Client: The target is an NYN domain-containing protein from Actinomycetota.

Target sequence: MVADSPEALAAVLRSTRVVLVVDGYNVSMMGWSDADLAGQRDALGAALERLHTRTRCDVTLVFDGAGIEGVRQPRRPGVRVVFSAEGEEADRVVVREVGTLSKKVPVVVASSDAEVRADAEREGALVVSSATLLSVLRS

Starting minibinder: SKAEDLFEEIDKVIKENPNKDEAKKGKRMAEGLRILYNYIQKSGWSKEEKEELEERLERELEKLLERLRRSQ

Co-folded model of the target and the binder:
Amino acid sequence: MVADSPEALAAVLRSTRVVLVVDGYNVSMMGWSDADLAGQRDALGAALERLHTRTRCDVTLVFDGAGIEGVRQPRRPGVRVVFSAEGEEADRVVVREVGTLSKKVPVVVASSDAEVRADAEREGALVVSSATLLSVLRS
Amino acid sequence: SKAEDLFEEIDKVIKENPNKDEAKKGKRMAEGLRILYNYIQKSGWSKEEKEELEERLERELEKLLERLRRSQ
Repeated sequence: MVADSPEALAAVLRSTRVVLVVDGYNVSMMGWSDADLAGQRDALGAALERLHTRTRCDVTLVFDGAGIEGVRQPRRPGVRVVFSAEGEEADRVVVREVGTLSKKVPVVVASSDAEVRADAEREGALVVSSATLLSVLRS
Repeated sequence: SKAEDLFEEIDKVIKENPNKDEAKKGKRMAEGLRILYNYIQKSGWSKEEKEELEERLERELEKLLERLRRSQ
């Protein structure tokens, strides 16, 4: 049974040492489509910091690193921001993070990209849609 | 297990709860926690790691049960 609902996700994030891995632009382009990419990173990062405060879940936020050279990122408690390297897609970084983290803690991946979701599940993560994560972030 | 007993009691309280909005929310929360419980049970983690995670899960189940009983 797959429970891709905001209530289910919020309960899961509160319940234990869960790490939430976020497919960054996949989520932020849905949630803040009117902002430029820097604005999207700021808005999503801030929302995830608030989520960390509410639930105590740790967050790994992954963005594609193309065009980000030299840009400083604010430090956000509970949110570890990771950028893919030049020539490496963010989806590969997500899958690698899942493989490492799932050996130690439960992992939830947020993305609506079908390949990312399938690969994350294969690596041992639970998956939720971007819409579900956004619903939790806005509540 | 304690978690299984809590899930069973939560299912009963949901079925009997006349507050349909709270019952629906509670059912969704319980479904998420069941998926997490199964995930933990199937993991290759140590007994000590599973027990710690299960205790945390059980506390969340107890909070859900209390919430549902209070809403009746």

Consultant: All structures and outcomes here come from computer predictions, with nothing measured in an assay.

Client: What does L36R+I40A+L53V+E60Y do to the binder?

Consultant: Predicted binding is greatly reduced. Originally, binder Leu36 and Leu53 flank the target's Pro106, Ile40 grazes it, and Glu60 forms a salt bridge with target Arg14. This candidate has no reliable placement, so burying a charge at 36 or losing that bridge are only possible explanations.

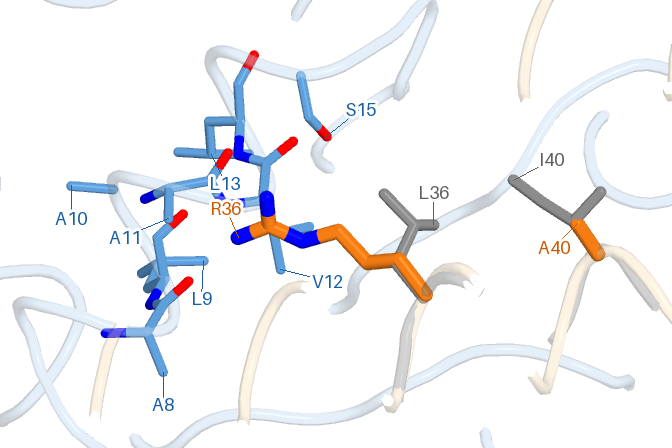
L36R and I40A overlaid on the earlier pose near target Ala11, Val12 and Ser15, with old side chains gray, new ones orange and target residues blue. Throughout, dashed lines are the polar contacts of just the one model drawn; the text goes by what most predictions agree on, which may be fewer bonds.

Client: And E60W alone?

Consultant: It is predicted to diminish binding sharply. Trp60, in the binder's third helix, still lies against target Arg14 and Ser15 and hydrogen-bonds to the Arg14 backbone, but the salt bridge is gone. Binder Ile35 also loses touch with target Leu126.

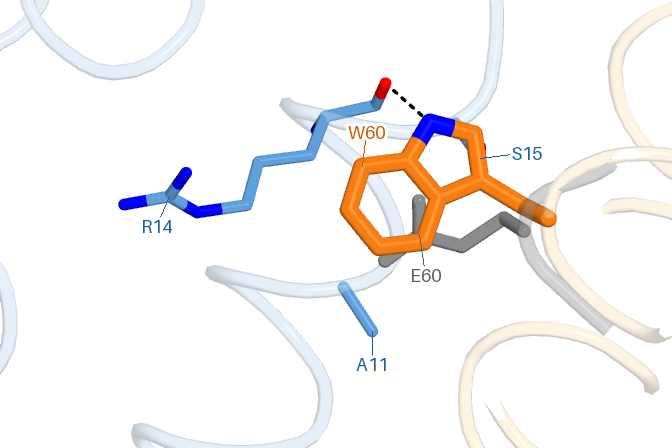
E60W beside target Ala11, Arg14 and Ser15.

Client: How does W45V fare?

Consultant: Predicted binding is much reduced. Trp45, in a binder loop, covers target Lys103 through Pro106 and hydrogen-bonds to the backbone of Ser102 and Lys103. Valine makes no lasting contact, and the binder docks differently. It is probably too small to span that surface.

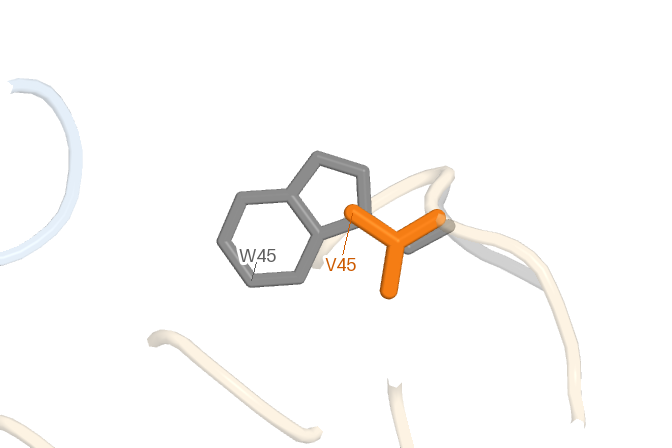
W45V, with the old binder overlaid on the new pose and no target residue near enough to draw.

Client: What about L57E?

Consultant: Predicted binding is essentially unchanged. A backbone hydrogen bond from the binder's third helix to target Ser15 gives way to a glancing contact, apparently at little cost. The starting sequence remains the working design.

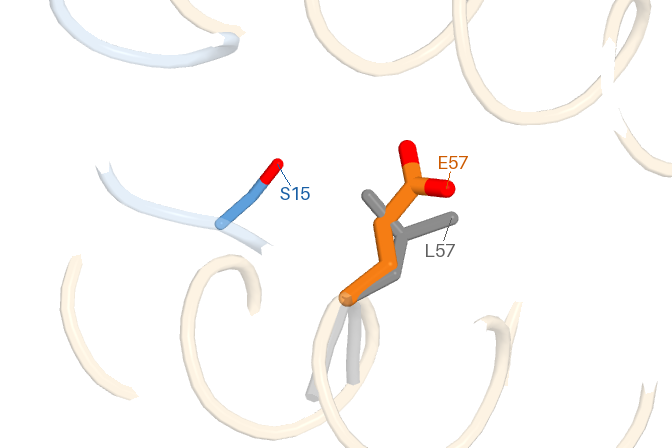
L57E beside target Ser15.

Client: What happens with E60Q?

Consultant: Predicted binding is heavily reduced. Glutamine has nearly glutamate's shape and still meets target Arg14 and Ser15, but cannot form the salt bridge. Together with the tryptophan result, this suggests the negative charge is what matters.

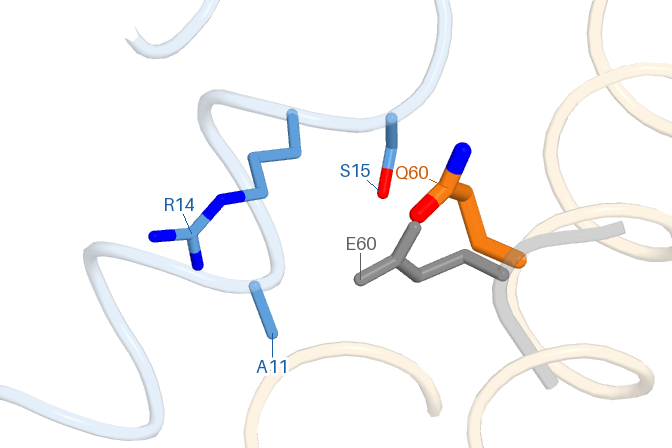
E60Q beside target Ala11, Arg14 and Ser15.

Client: And L57I?

Consultant: This mutation is predicted to diminish binding. Isoleucine only brushes target Ser15, losing the backbone hydrogen bond. Glutamate loses it too without penalty, so the contacts don't explain the difference.

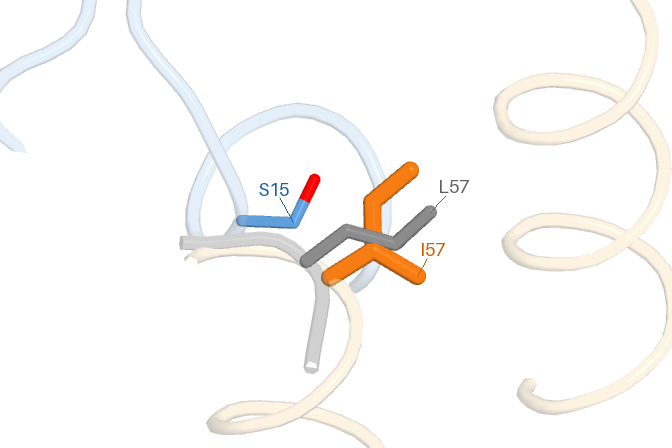
L57I beside target Ser15.

Client: What comes of R28Y+E31F+L36I+R56A?

Consultant: Predicted binding is reduced, and the binder shifts pose. Its residue 28 trades a salt bridge with target Glu7 for contact with Lys103 through Pro106, while Phe31 reaches Ser15 and Pro106. Binder Ile36 leaves Pro106, and Ala56 moves from Thr16 to Val2. No single mutation can be blamed.

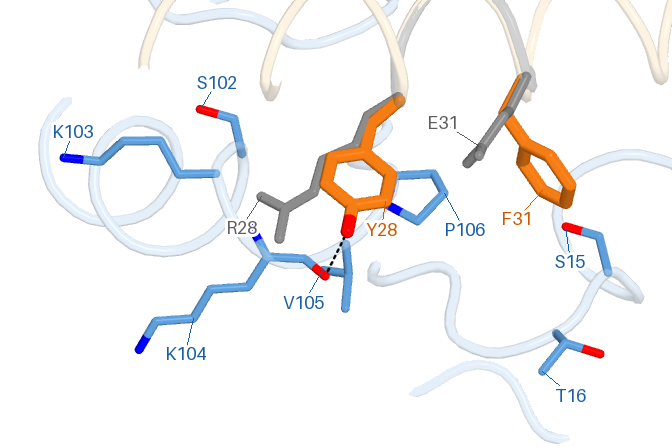
R28Y and E31F near target Ser15 and Lys103 through Pro106, with the old binder overlaid on the new pose.

Client: How about Y39Q?

Consultant: It is predicted to diminish binding severely. Tyr39, in the binder's second helix, rests against target Pro106, Gly124, Ala125 and Leu126. Glutamine retains the hydrogen bond to the Gly124 backbone but otherwise touches only Leu126. The ring's broad nonpolar contact seems to be the missing contribution.

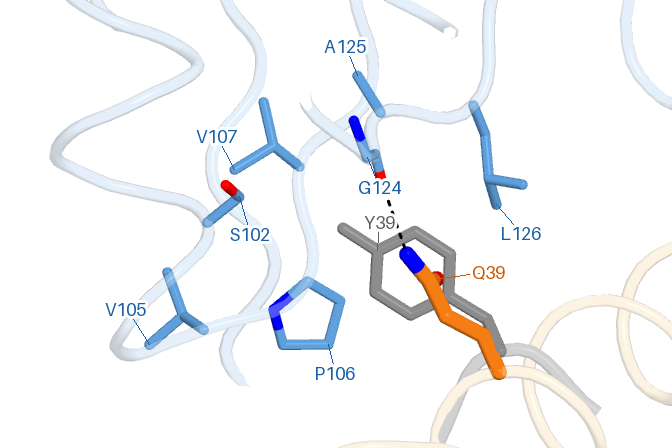
Y39Q among target Pro106, Gly124, Ala125 and Leu126.

Client: What does M29E do?

Consultant: It is predicted to boost binding. Like methionine, Glu29 in the binder's second helix contacts target Glu7 and Ala11, and it adds a salt bridge to Arg14. That pairing likely outweighs any repulsion as binder Arg67 also comes near Arg14. This candidate becomes the working design.

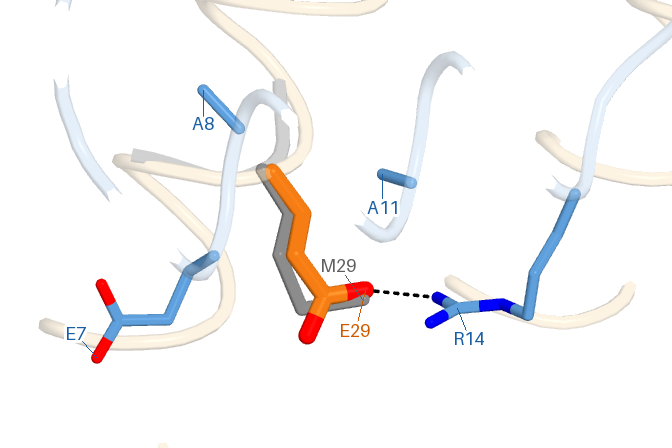
M29E among target Glu7, Ala8, Ala11 and Arg14.

Client: And R28N+W45F+L53F+R56E on that background?

Consultant: Predicted binding is improved, and all four mutations join the working design. Binder Arg56 sat beside the like-charged target Arg17; Glu56 forms a salt bridge with it and hydrogen-bonds to its backbone and to Thr16. Binder Phe45 still covers Lys103 through Pro106, without tryptophan's hydrogen bonds. Phe53 keeps Pro106 while exchanging Thr16 for Arg17, and Asn28 gives up the Glu7 salt bridge to touch Ser5. The charge reversal is a plausible contributor, but no candidate isolates it.

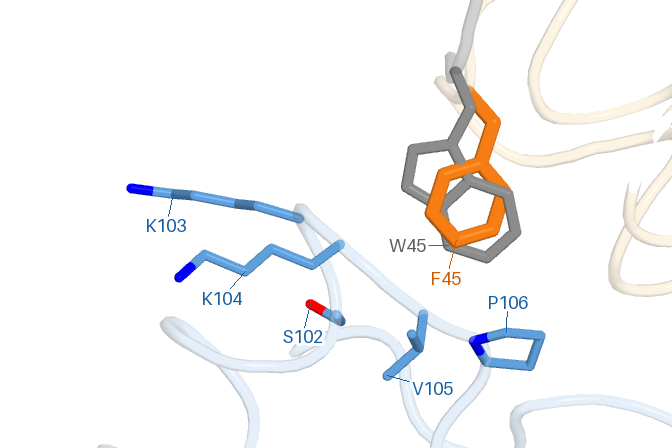
W45F against target Ser102 through Pro106.

Client: What about L33K+L36V+I40S+E52K?

Consultant: Predicted binding is strongly reduced. Binder Lys52 replaces a salt bridge to target Arg17 with a likely repulsion. Lys33 leaves target Ala11, and Ser40 loses a faint touch on Pro106, although Val36 keeps leucine's partners. The binder's second helix also lets go of Ser5 and Glu7. Several losses may add up.

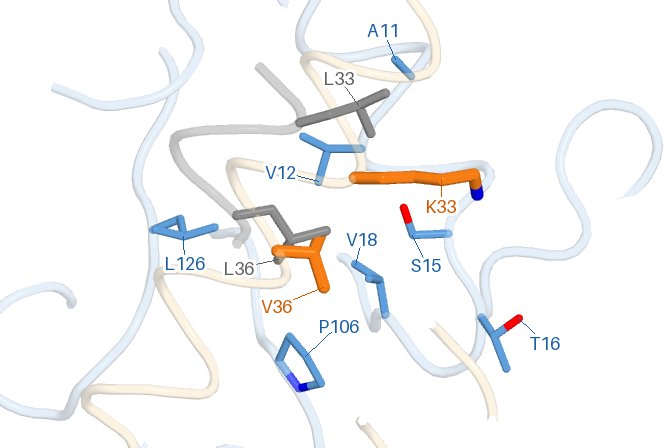
L36V and L33K near target Ala11, Val12, Ser15, Val18 and Pro106.

Client: How does L36K+Y39L+E52A+F53A turn out?

Consultant: It is predicted to diminish binding substantially. The binder relocates: Lys36 and Leu39 abandon the target's Pro106 region for a patch around its Met29, and neither alanine holds a contact. Losing nonpolar side chains around Pro106 along with a salt bridge to Arg17 plausibly undoes the original fit.

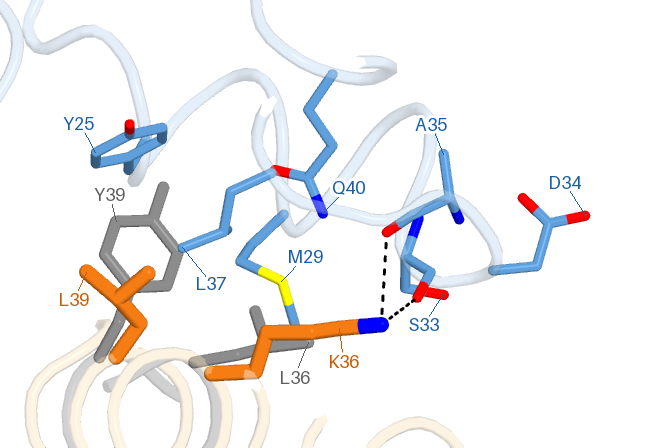
L36K and Y39L near target Tyr25, Met29 and Leu37, with the old binder overlaid on the new pose.

Client: And L33I+F45W+E56Y+E60F?

Consultant: Here predicted binding is markedly reduced. Binder Ile33 keeps target Ala11, and Trp45 still covers Lys104 through Pro106. Tyr56 and Phe60 touch target Arg17 and Arg14 respectively, but both salt bridges vanish, along with residue 56's hydrogen bonds. The lost acids are the likeliest cause, consistent with the single mutations at 60.

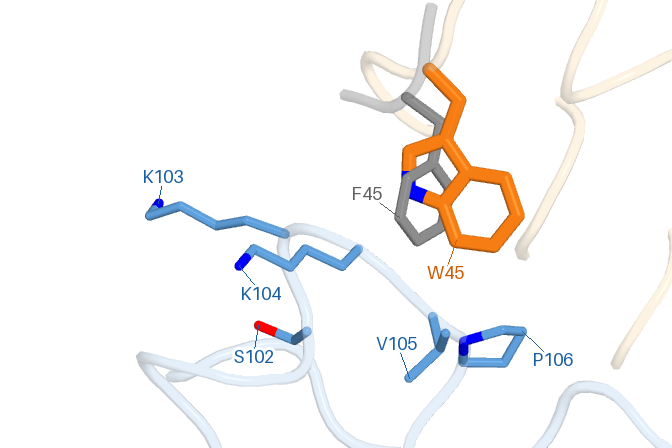
F45W against target Ser102 through Pro106.

Client: What does N28Y change?

Consultant: Predicted binding stays about level. Binder Tyr28 keeps target Ser5 and adds Glu7, while binder Lys25 loses Glu7, perhaps an even trade. The working design retains Asn28.

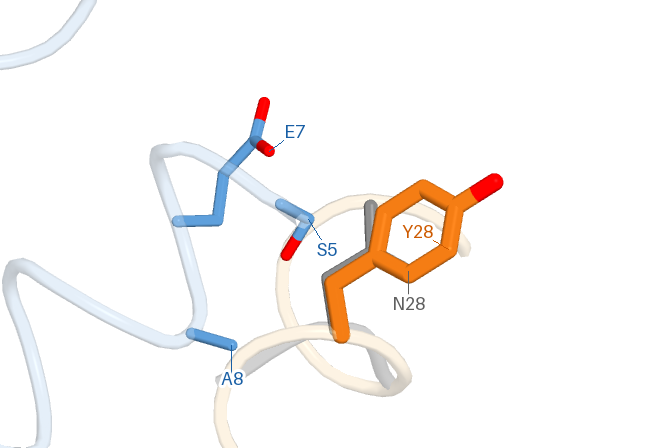
N28Y beside target Ser5, Glu7 and Ala8.

Client: How about L33W?

Consultant: Predicted binding is drastically reduced. Tryptophan touches target Ala11 as leucine does, but other contacts shift. Binder Leu36 loses Val12, Glu29 loses Glu7, and Glu56 loses its hydrogen bond to the Arg17 backbone while gaining one to Ser15. The bulky ring probably disturbs how the helices settle on the target.

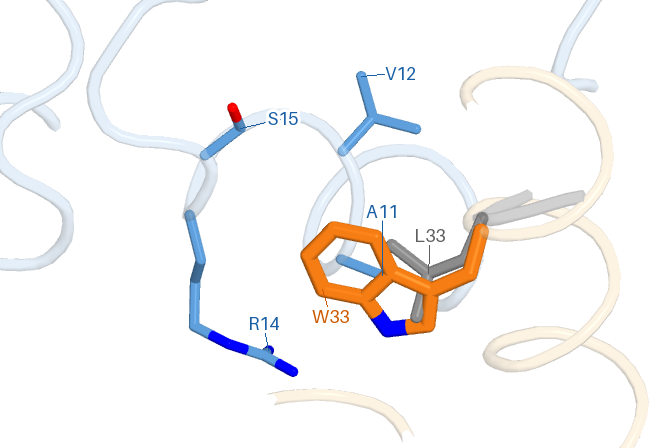
L33W near target Ala11, Val12, Arg14 and Ser15.

Client: And F53I?

Consultant: It is predicted to diminish binding. Isoleucine still meets target Arg17 and Pro106, but binder Leu57 loses its backbone hydrogen bond to Ser15. That bond seems dispensable in L57E, so phenylalanine may simply fill the space better.

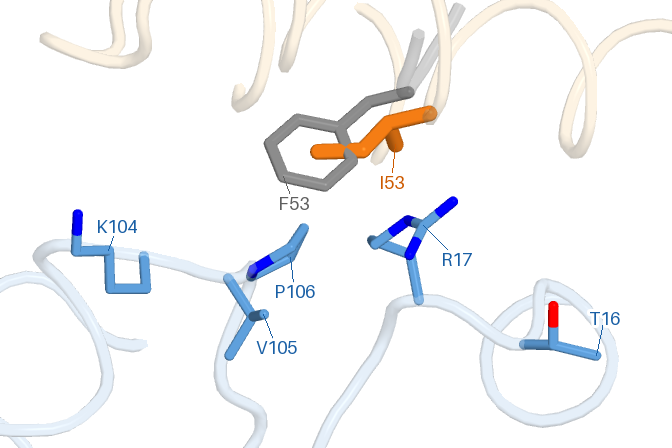
F53I between target Arg17 and Pro106.

Client: Which design comes out best overall?

Consultant: The working design carrying R28N+M29E+W45F+L53F+R56E, whose predicted binding is greatly improved over the start, with a confidently modelled interface.

Final sequence: SKAEDLFEEIDKVIKENPNKDEAKKGKNEAEGLRILYNYIQKSGFSKEEKEEFEEELERELEKLLERLRRSQ

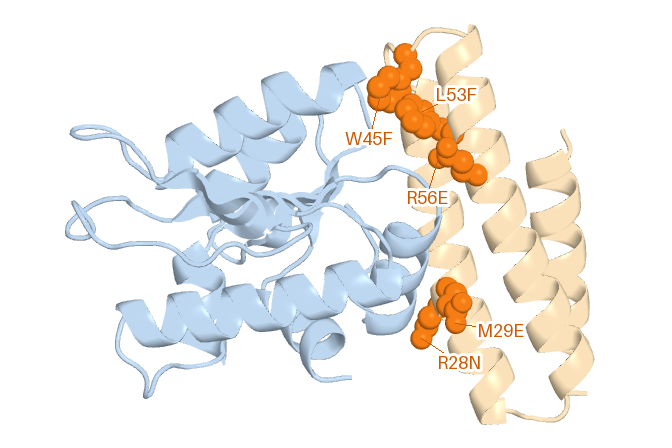
The final complex, with the target pale blue, the binder pale orange and side chains that differ from the start as orange spheres.

Client: What does this target want from a binder?

Consultant: The predictions favor acids facing its arginines: binder Glu29 and Glu60 at Arg14, and Glu52 and Glu56 at Arg17. The evidence is clearest for 29 and 60, which are mutated individually.

They also favor nonpolar cover around target Pro106, from binder Leu36, Tyr39, Phe53 and an aromatic ring at 45. Binder Ile35 lies against the target's N-terminus and Leu126, and a modest side chain such as Leu33 suits target Ala11. Binder position 28 accepts asparagine or tyrosine, and 57 accepts leucine or glutamate, though isoleucine there fares worse.

The predictions argue against neutralizing Glu60, replacing the rings at 39, 45 or 53 with smaller side chains, and putting tryptophan at 33. More tentatively, they disfavor positive charge beside target Arg17 or at binder position 36.